A lone glutamate stands out at the binding site of this target, a fibroblast growth factor from stony corals (Scleractinia). It sits in a short helix, on a largely loop-built surface whose other charged residues are arginines and a lysine. No binding was measured: all structures and outcomes described here were computed.

Target sequence: MISCNKSLTSRWGFYLQIDEQGNVHGVREKDDYCVFEMKTTDFAKVTIRGLQSNAYFAMNDRGNLYTTDTQNPSCIWKEIHHTDGYNYYESDQHNGFFLALKRRGDPKNGRETALGQVSCAFLVTTITHNAT

Starting design, an 85-residue minibinder: GKINKKELMPALKELLAEAGLANVFTDEHIEAEIAKFAKILNEDSGKKLKPEEVEYSAKDVESVYDDLLDLPGLEEMIAKAAAAQ

Here is the predicted structure of the unmutated complex.
Amino acid sequence: MISCNKSLTSRWGFYLQIDEQGNVHGVREKDDYCVFEMKTTDFAKVTIRGLQSNAYFAMNDRGNLYTTDTQNPSCIWKEIHHTDGYNYYESDQHNGFFLALKRRGDPKNGRETALGQVSCAFLVTTITHNAT
Amino acid sequence: GKINKKELMPALKELLAEAGLANVFTDEHIEAEIAKFAKILNEDSGKKLKPEEVEYSAKDVESVYDDLLDLPGLEEMIAKAAAAQ
Repeated sequence: MISCNKSLTSRWGFYLQIDEQGNVHGVREKDDYCVFEMKTTDFAKVTIRGLQSNAYFAMNDRGNLYTTDTQNPSCIWKEIHHTDGYNYYESDQHNGFFLALKRRGDPKNGRETALGQVSCAFLVTTITHNAT
Repeated sequence: GKINKKELMPALKELLAEAGLANVFTDEHIEAEIAKFAKILNEDSGKKLKPEEVEYSAKDVESVYDDLLDLPGLEEMIAKAAAAQ
């Protein structure tokens, strides 16, 4: 398994966040709840866990993006390095349901998502120890 | 206050026009997004309403509008519309 600490910036300009209560947000100002461990589970598949929240992003069959403290198959994302220069995260269990933030920063339901939408596009930045 | 599909199409076109996008989306683009959202509304309610029978809240209208602005290839669609003028 390969892991690395990352932040994810939506193409709308929000930092992806799991807050103290486990709720998903897009926020304009980066904080400790915007730092994730992205861990490879299989070829081109990852889990995404908030370091501060200790919660995993997950997707259900109704397309609701949620978080859980227990890693399970709903927490696995196919990582797509798209030719547009952004990364996309498609639910492994629910084909066509993407990790997404709406243009106002709220989570987007997976049933409304598709590859190539701005809502689904993220720039991923590696967090380094020397940033302190 | 809910509206039906017949009222939704002009409402979306008015919002698009106010955003300077009046000629960017075809009726087919708009109808496809409405149909996708109608399916979601039926799934959530457990109803099997025909497209014309589905009703949309103000929040639903905003969601369909936002989904249009989120379509892949929007920049190309905007450029194509500008070149046609």

In the starting model, binder helix 2 placed F37 against that glutamate, target E112, while I40, E43 and D44 gathered around target R111. On helix 3, E62 paired with target R104, D66 with R103 and R104, and D67 with K108. In the following loop, D70 engaged target K108 and Q117 to S119, and P72 rested on target G116 and Q117. Each mutant was made from the current lead, initially this design, and compared with it.

## Positions 67 and 77

D67->N/M77->Y appeared to improve predicted binding, and the mutant became the current lead. D67 had formed a salt bridge with target K108, but lay close to the like charge of target E112. The neutral N67 hydrogen-bonded to both K108 and the E112 backbone, plausibly keeping a polar link while relieving repulsion. Position 77, on helix 4, made no stable target contact before or after, although its contribution could not be separated.

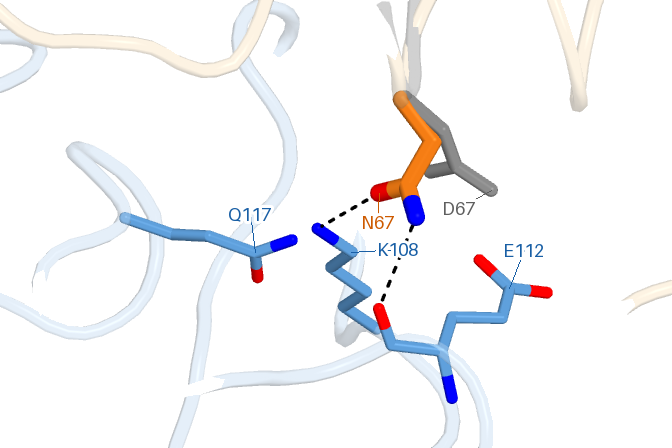
Binder D67->N beside target K108, E112 and Q117, with the old side chain in gray, the new one in orange and target residues in blue. These views use one predicted model apiece and draw its polar contacts as dashes; the discussion ignores those that don't recur across predictions.

## Positions 33 and 66

As a result of E33->A/D66->E, predicted affinity was neither gained nor lost, and the lead was kept. Position 33, on helix 2, had no lasting contact with the target. The longer E66 preserved the salt bridge to target R103, suggesting that either acid could reach this flexible arginine.

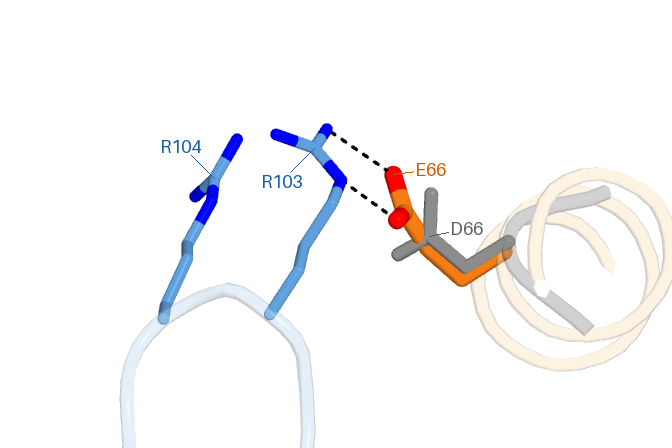
Binder D66->E with target R103 and R104.

## Positions 44 and 71

Introducing D44->E/L71->I decreased predicted affinity. In the lead, D44 bridged target R62 and R111, whereas E44 held only R111. The extra methylene may have carried the carboxylate past the point where it could serve both. Loop position 71 only grazed target V118 with either side chain, but could have shared in the loss.

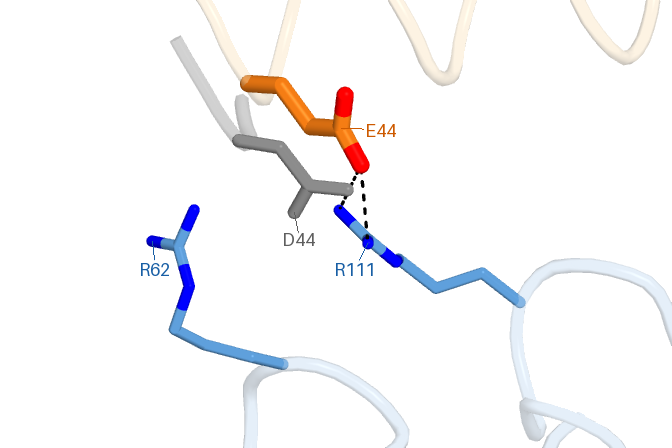
Binder D44->E with target R62 and R111.

## Positions 67 and 70

N67->E/D70->W appeared to impair predicted binding severely, and the binder could not be placed with confidence. D70 had paired with target K108 and hydrogen-bonded to S119 and to the backbone of V118 and S119. A bulky indole cannot accept hydrogen bonds as a carboxylate does, and E67 would have returned a negative charge to the vicinity of target E112. Either could have been responsible.

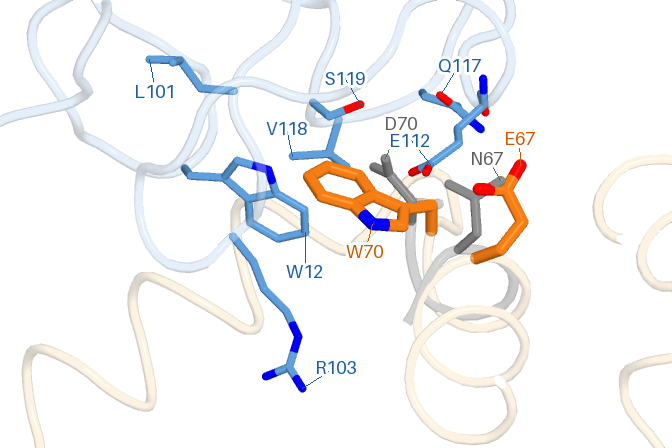
Binder N67->E/D70->W laid onto the earlier design's pose, with target W12, L101, R103, E112 and Q117 to S119.

## Positions 62 and 66

As a result of E62->P/D66->E, much predicted affinity was lost. Binder position 62 gave up a faint contact with target R104, E66 made no salt bridge to target R103, and binder K36 and F37 left target E112. Since E66 had been tolerated earlier, the likelier cause was the proline, which lacks a backbone amide hydrogen and may have distorted helix 3.

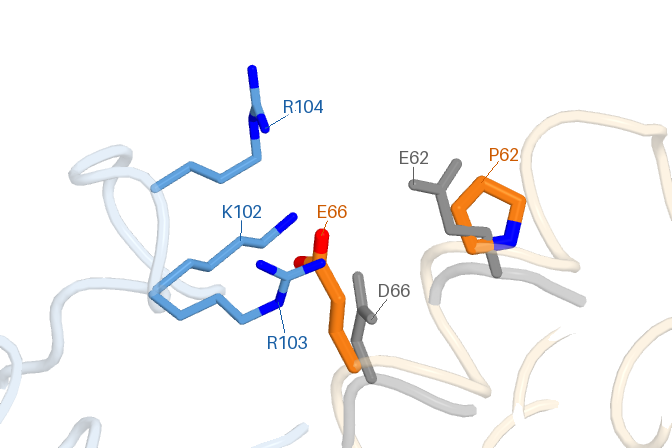
Binder E62->P/D66->E with target K102, R103 and R104.

## Positions 19 and 66

Introducing A19->L/D66->E increased predicted affinity, and this mutant was carried forward as the current lead. The contacts did not explain the gain: E66 paired with target R103 as D66 had, and position 19, on helix 1, stayed clear of the target. Leucine may have improved the binder's own packing, but it was never tested alone.

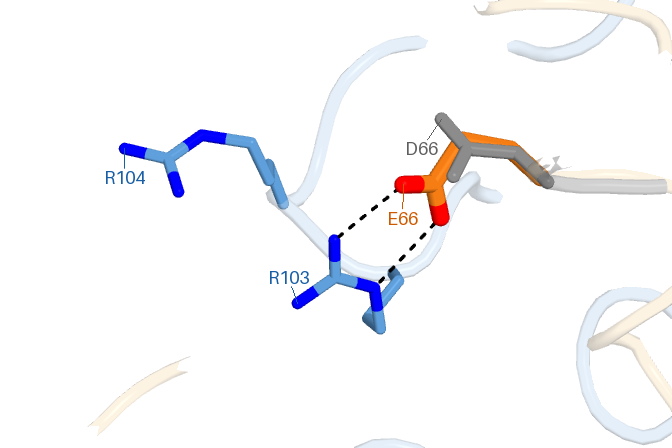
Binder D66->E near target R103 and R104.

## Positions 55 and 75

E55->R/E75->D appeared to have no real effect on predicted binding, so neither mutation was retained. The charge reversal at loop position 55 lay outside the interface. On helix 4, E75 had only brushed target R11 and V118, while D75 packed against both and W12 and formed a salt bridge with R11. These additions brought no net benefit, perhaps because binder P72 lost its contact with target V118.

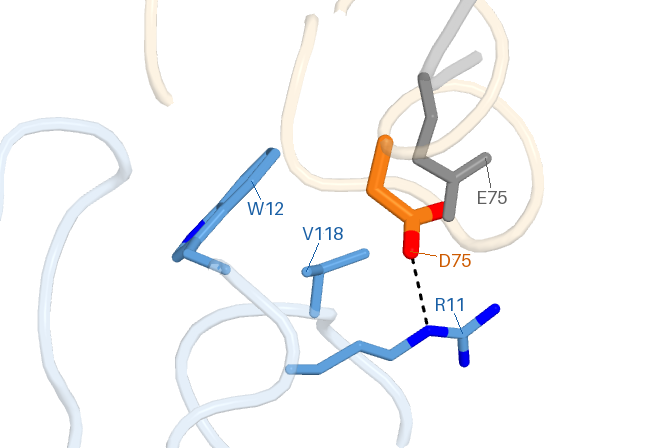
Binder E75->D with target R11, W12 and V118.

## Positions 66 and 70

As a result of E66->A/D70->G, predicted affinity was largely lost, and no reliable binding mode emerged. The mutations removed the carboxylates that had paired with target R103 and K108, respectively. Glycine also had no side chain to hydrogen-bond with target V118 and S119, and may have loosened the binder's loop.

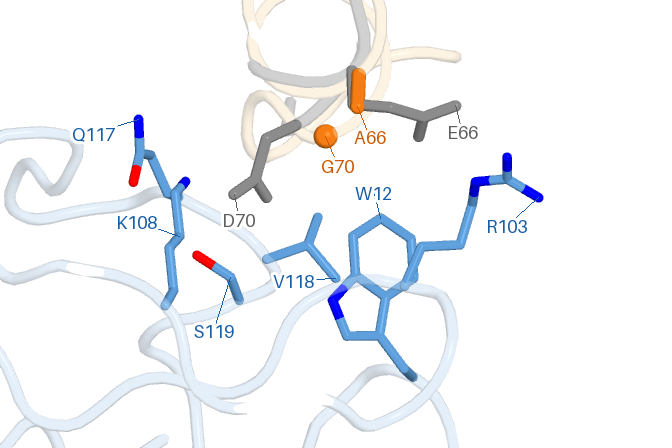
Binder E66->A/D70->G superposed on the earlier design's pose, with target W12, R103, K108 and Q117 to S119.

## Positions 37 and 43

Introducing F37->Y/E43->P sharply decreased predicted affinity. Y37 lay against target E112 as the phenylalanine had. P43, however, gave up the salt bridge to target R111, and the neighbouring binder D44 lost its links to target R62 and R111. This spreading damage suggested that proline had disturbed helix 2, although the tyrosine could not be cleared.

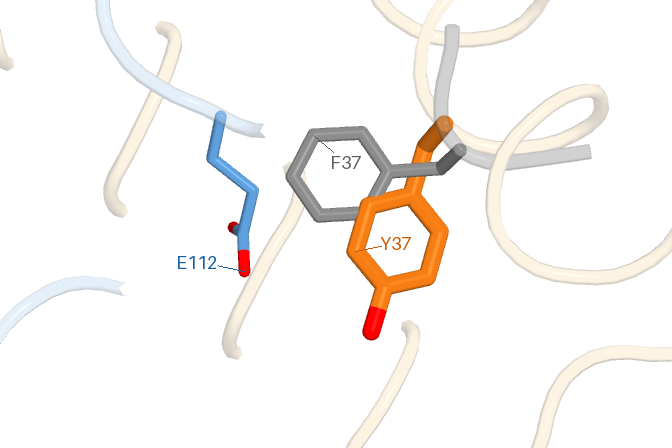
Binder F37->Y with target E112.

## Positions 44 and 66

D44->E/E66->W appeared to impair predicted binding substantially. Once again, E44 paired with target R111 but not R62. W66 packed against target R103, yet could not offer the opposite charge that E66 had supplied. Ring contact seemed a poor substitute for an ion pair, though the two losses could not be weighed separately.

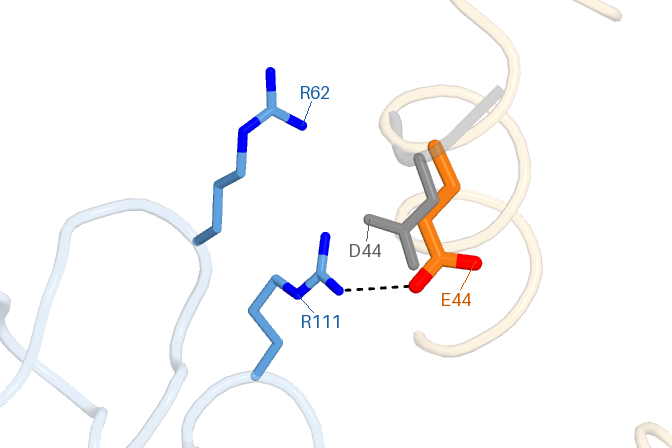
Binder D44->E near target R62 and R111.

## Positions 44 and 70

As a result of D44->Q/D70->E, a large share of predicted affinity was lost, and the binder's placement became uncertain. Q44 lacked the charge that had attracted target R62 and R111. E70 kept its charge, but its greater length may have been incompatible with the close hydrogen bonds to target V118 and S119, since backbone groups have little freedom to adjust.

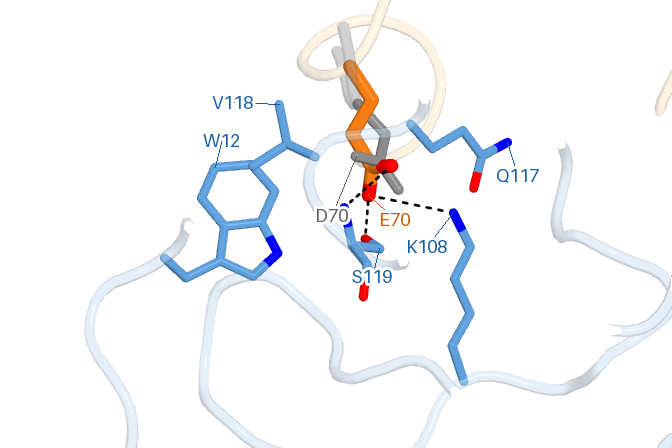
Binder D70->E with target W12, K108 and Q117 to S119.

## Positions 70 and 72

Introducing D70->Q/P72->N greatly decreased predicted affinity and left no trustworthy model of the complex. Glutamine lengthened and neutralized the side chain facing target K108. Asparagine replaced a proline that had rested on target R11 and V118 and had probably stiffened the loop presenting D70.

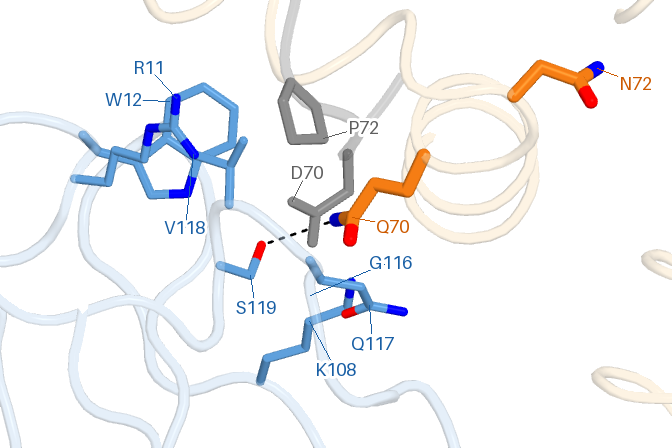
Binder D70->Q/P72->N with target R11, W12, K108 and G116 to S119.

## Positions 37 and 75

F37->L/E75->R appeared to impair predicted binding markedly. The smaller L37 no longer reached target E112, and binder K36 lost its contact there too. R75 brought a positive charge close to target R11. Lost packing and new repulsion were both plausible causes.

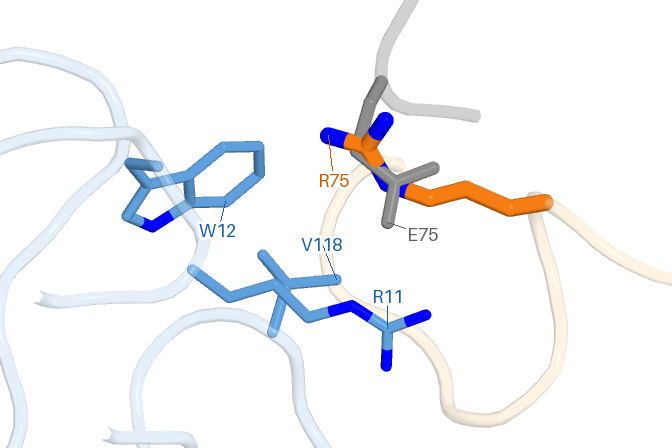
Binder E75->R with target R11, W12 and V118, the old binder laid onto the new pose.

## Positions 78 and 82

As a result of I78->A/A82->V, predicted affinity was essentially neither gained nor lost, and the lead stood. Shortening I78, on helix 4, removed its packing against target R103, while position 82 stayed out of contact. That packing was therefore probably dispensable.

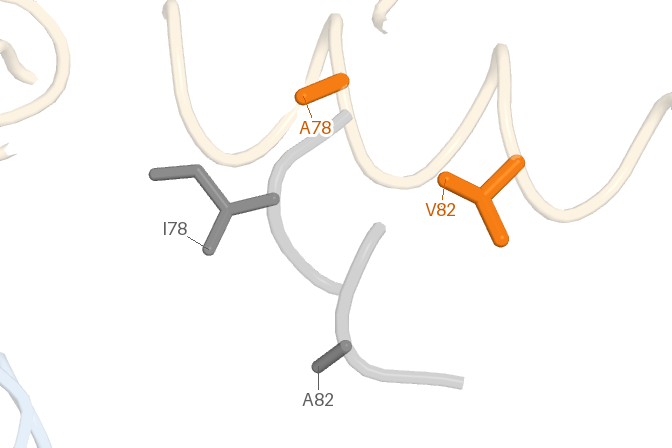
Binder I78->A/A82->V, the old binder laid onto the new pose, with no target residue near enough to draw.

## Positions 1 and 65

Introducing G1->Q/Y65->F left predicted affinity about the same, and neither mutation was kept. The N-terminal residue and position 65, on helix 3, made no persistent target contacts in either form, so the tyrosine hydroxyl had no evident role at the interface.

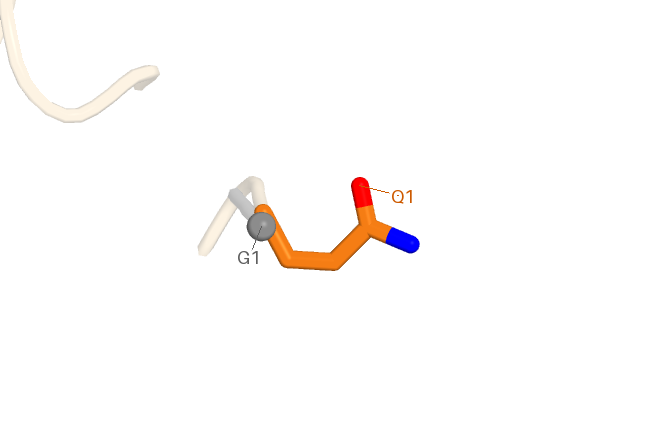
Binder G1->Q, with no target residue close enough to be shown.

## Positions 43 and 75

E43->D/E75->S appeared to impair predicted binding. The shorter D43 only skimmed target R111 and lost the salt bridge, suggesting that reach mattered here as well as charge. S75 touched target W12 but removed a negative charge from the neighbourhood of target R11, which may also have contributed.

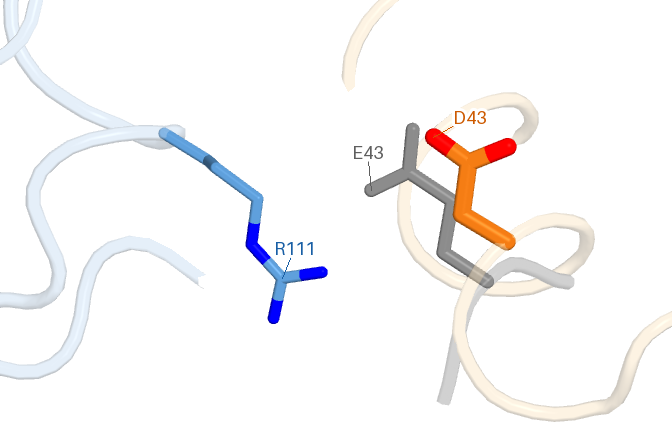
Binder E43->D with target R111.

## Positions 66 and 75

As a result of E66->K/E75->Y, predicted affinity fell steeply. K66 lost contact with the target, as might be expected when a positive charge replaces the acidic partner of target R103. Y75 packed against target W12, but this aromatic contact did not rescue the mutant.

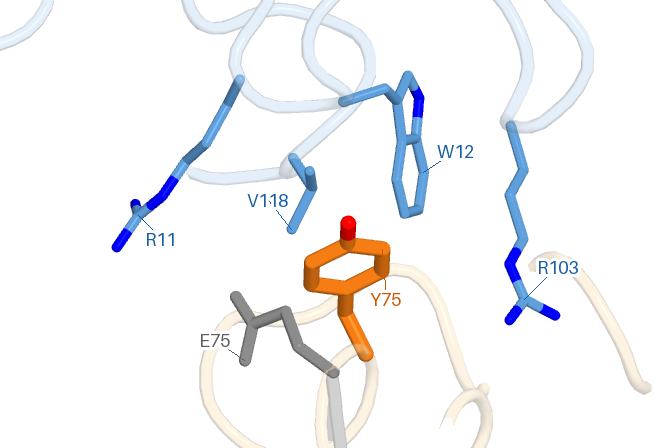
Binder E75->Y with target R11, W12, R103 and V118.

## Positions 43 and 67

Introducing E43->R/N67->Q decreased predicted affinity drastically, with no dependable placement of the binder. R43 reversed the charge that had paired with target R111. Q67 retained an amide, but may have been too long to reproduce the hydrogen bonds to target K108 and the E112 backbone.

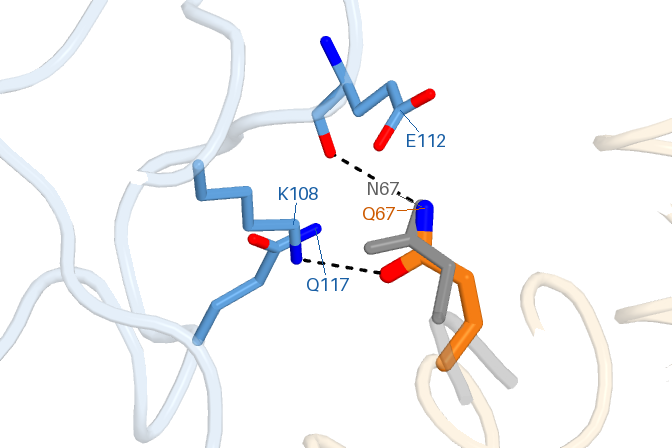
Binder N67->Q with target K108, E112 and Q117.

## The final design and the target's preferences

The best design combined D67->N/M77->Y with A19->L/D66->E. Its predicted binding was far better than that of the starting design, and its interface was modelled with confidence.

Final sequence: GKINKKELMPALKELLAELGLANVFTDEHIEAEIAKFAKILNEDSGKKLKPEEVEYSAKDVESVYENLLDLPGLEEYIAKAAAAQ

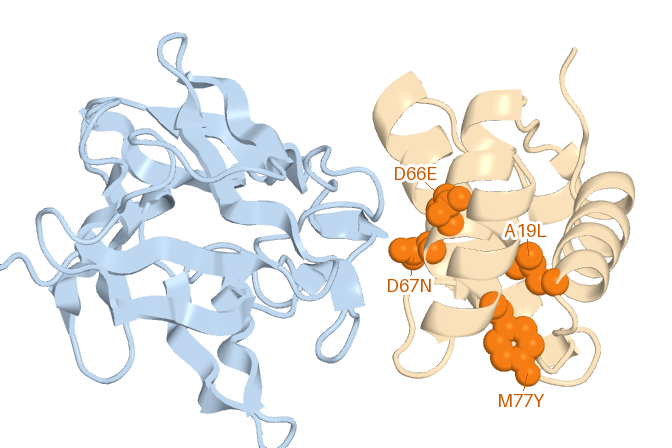
The whole final complex, with the target in pale blue, the binder in pale orange and the side chains that differ from the start as orange spheres.

Because mutations came in pairs, the preferences of individual positions remained inferences. The predictions favored acids of suitable length opposite the target's basic residues: glutamate at binder position 43 to reach R111, aspartate at 44 to bridge R62 and R111, and either acid at 66 for R103. They consistently favored aspartate at 70, facing target K108, V118 and S119, as every mutant that replaced it lost a confident placement. At 67, beside target E112, they favored a short neutral amide.

Around this polar core, the models favored keeping F37 against target E112, P72 against target R11 and V118, and an acid at 75. Binder I40 packed on target R111 and E112 but was never varied, while the contact made by I78 seemed optional. The predictions argued against prolines within helices 2 and 3, positive charges facing the target's arginines, an acid at 67, and exchanging a well-placed salt bridge for aromatic bulk.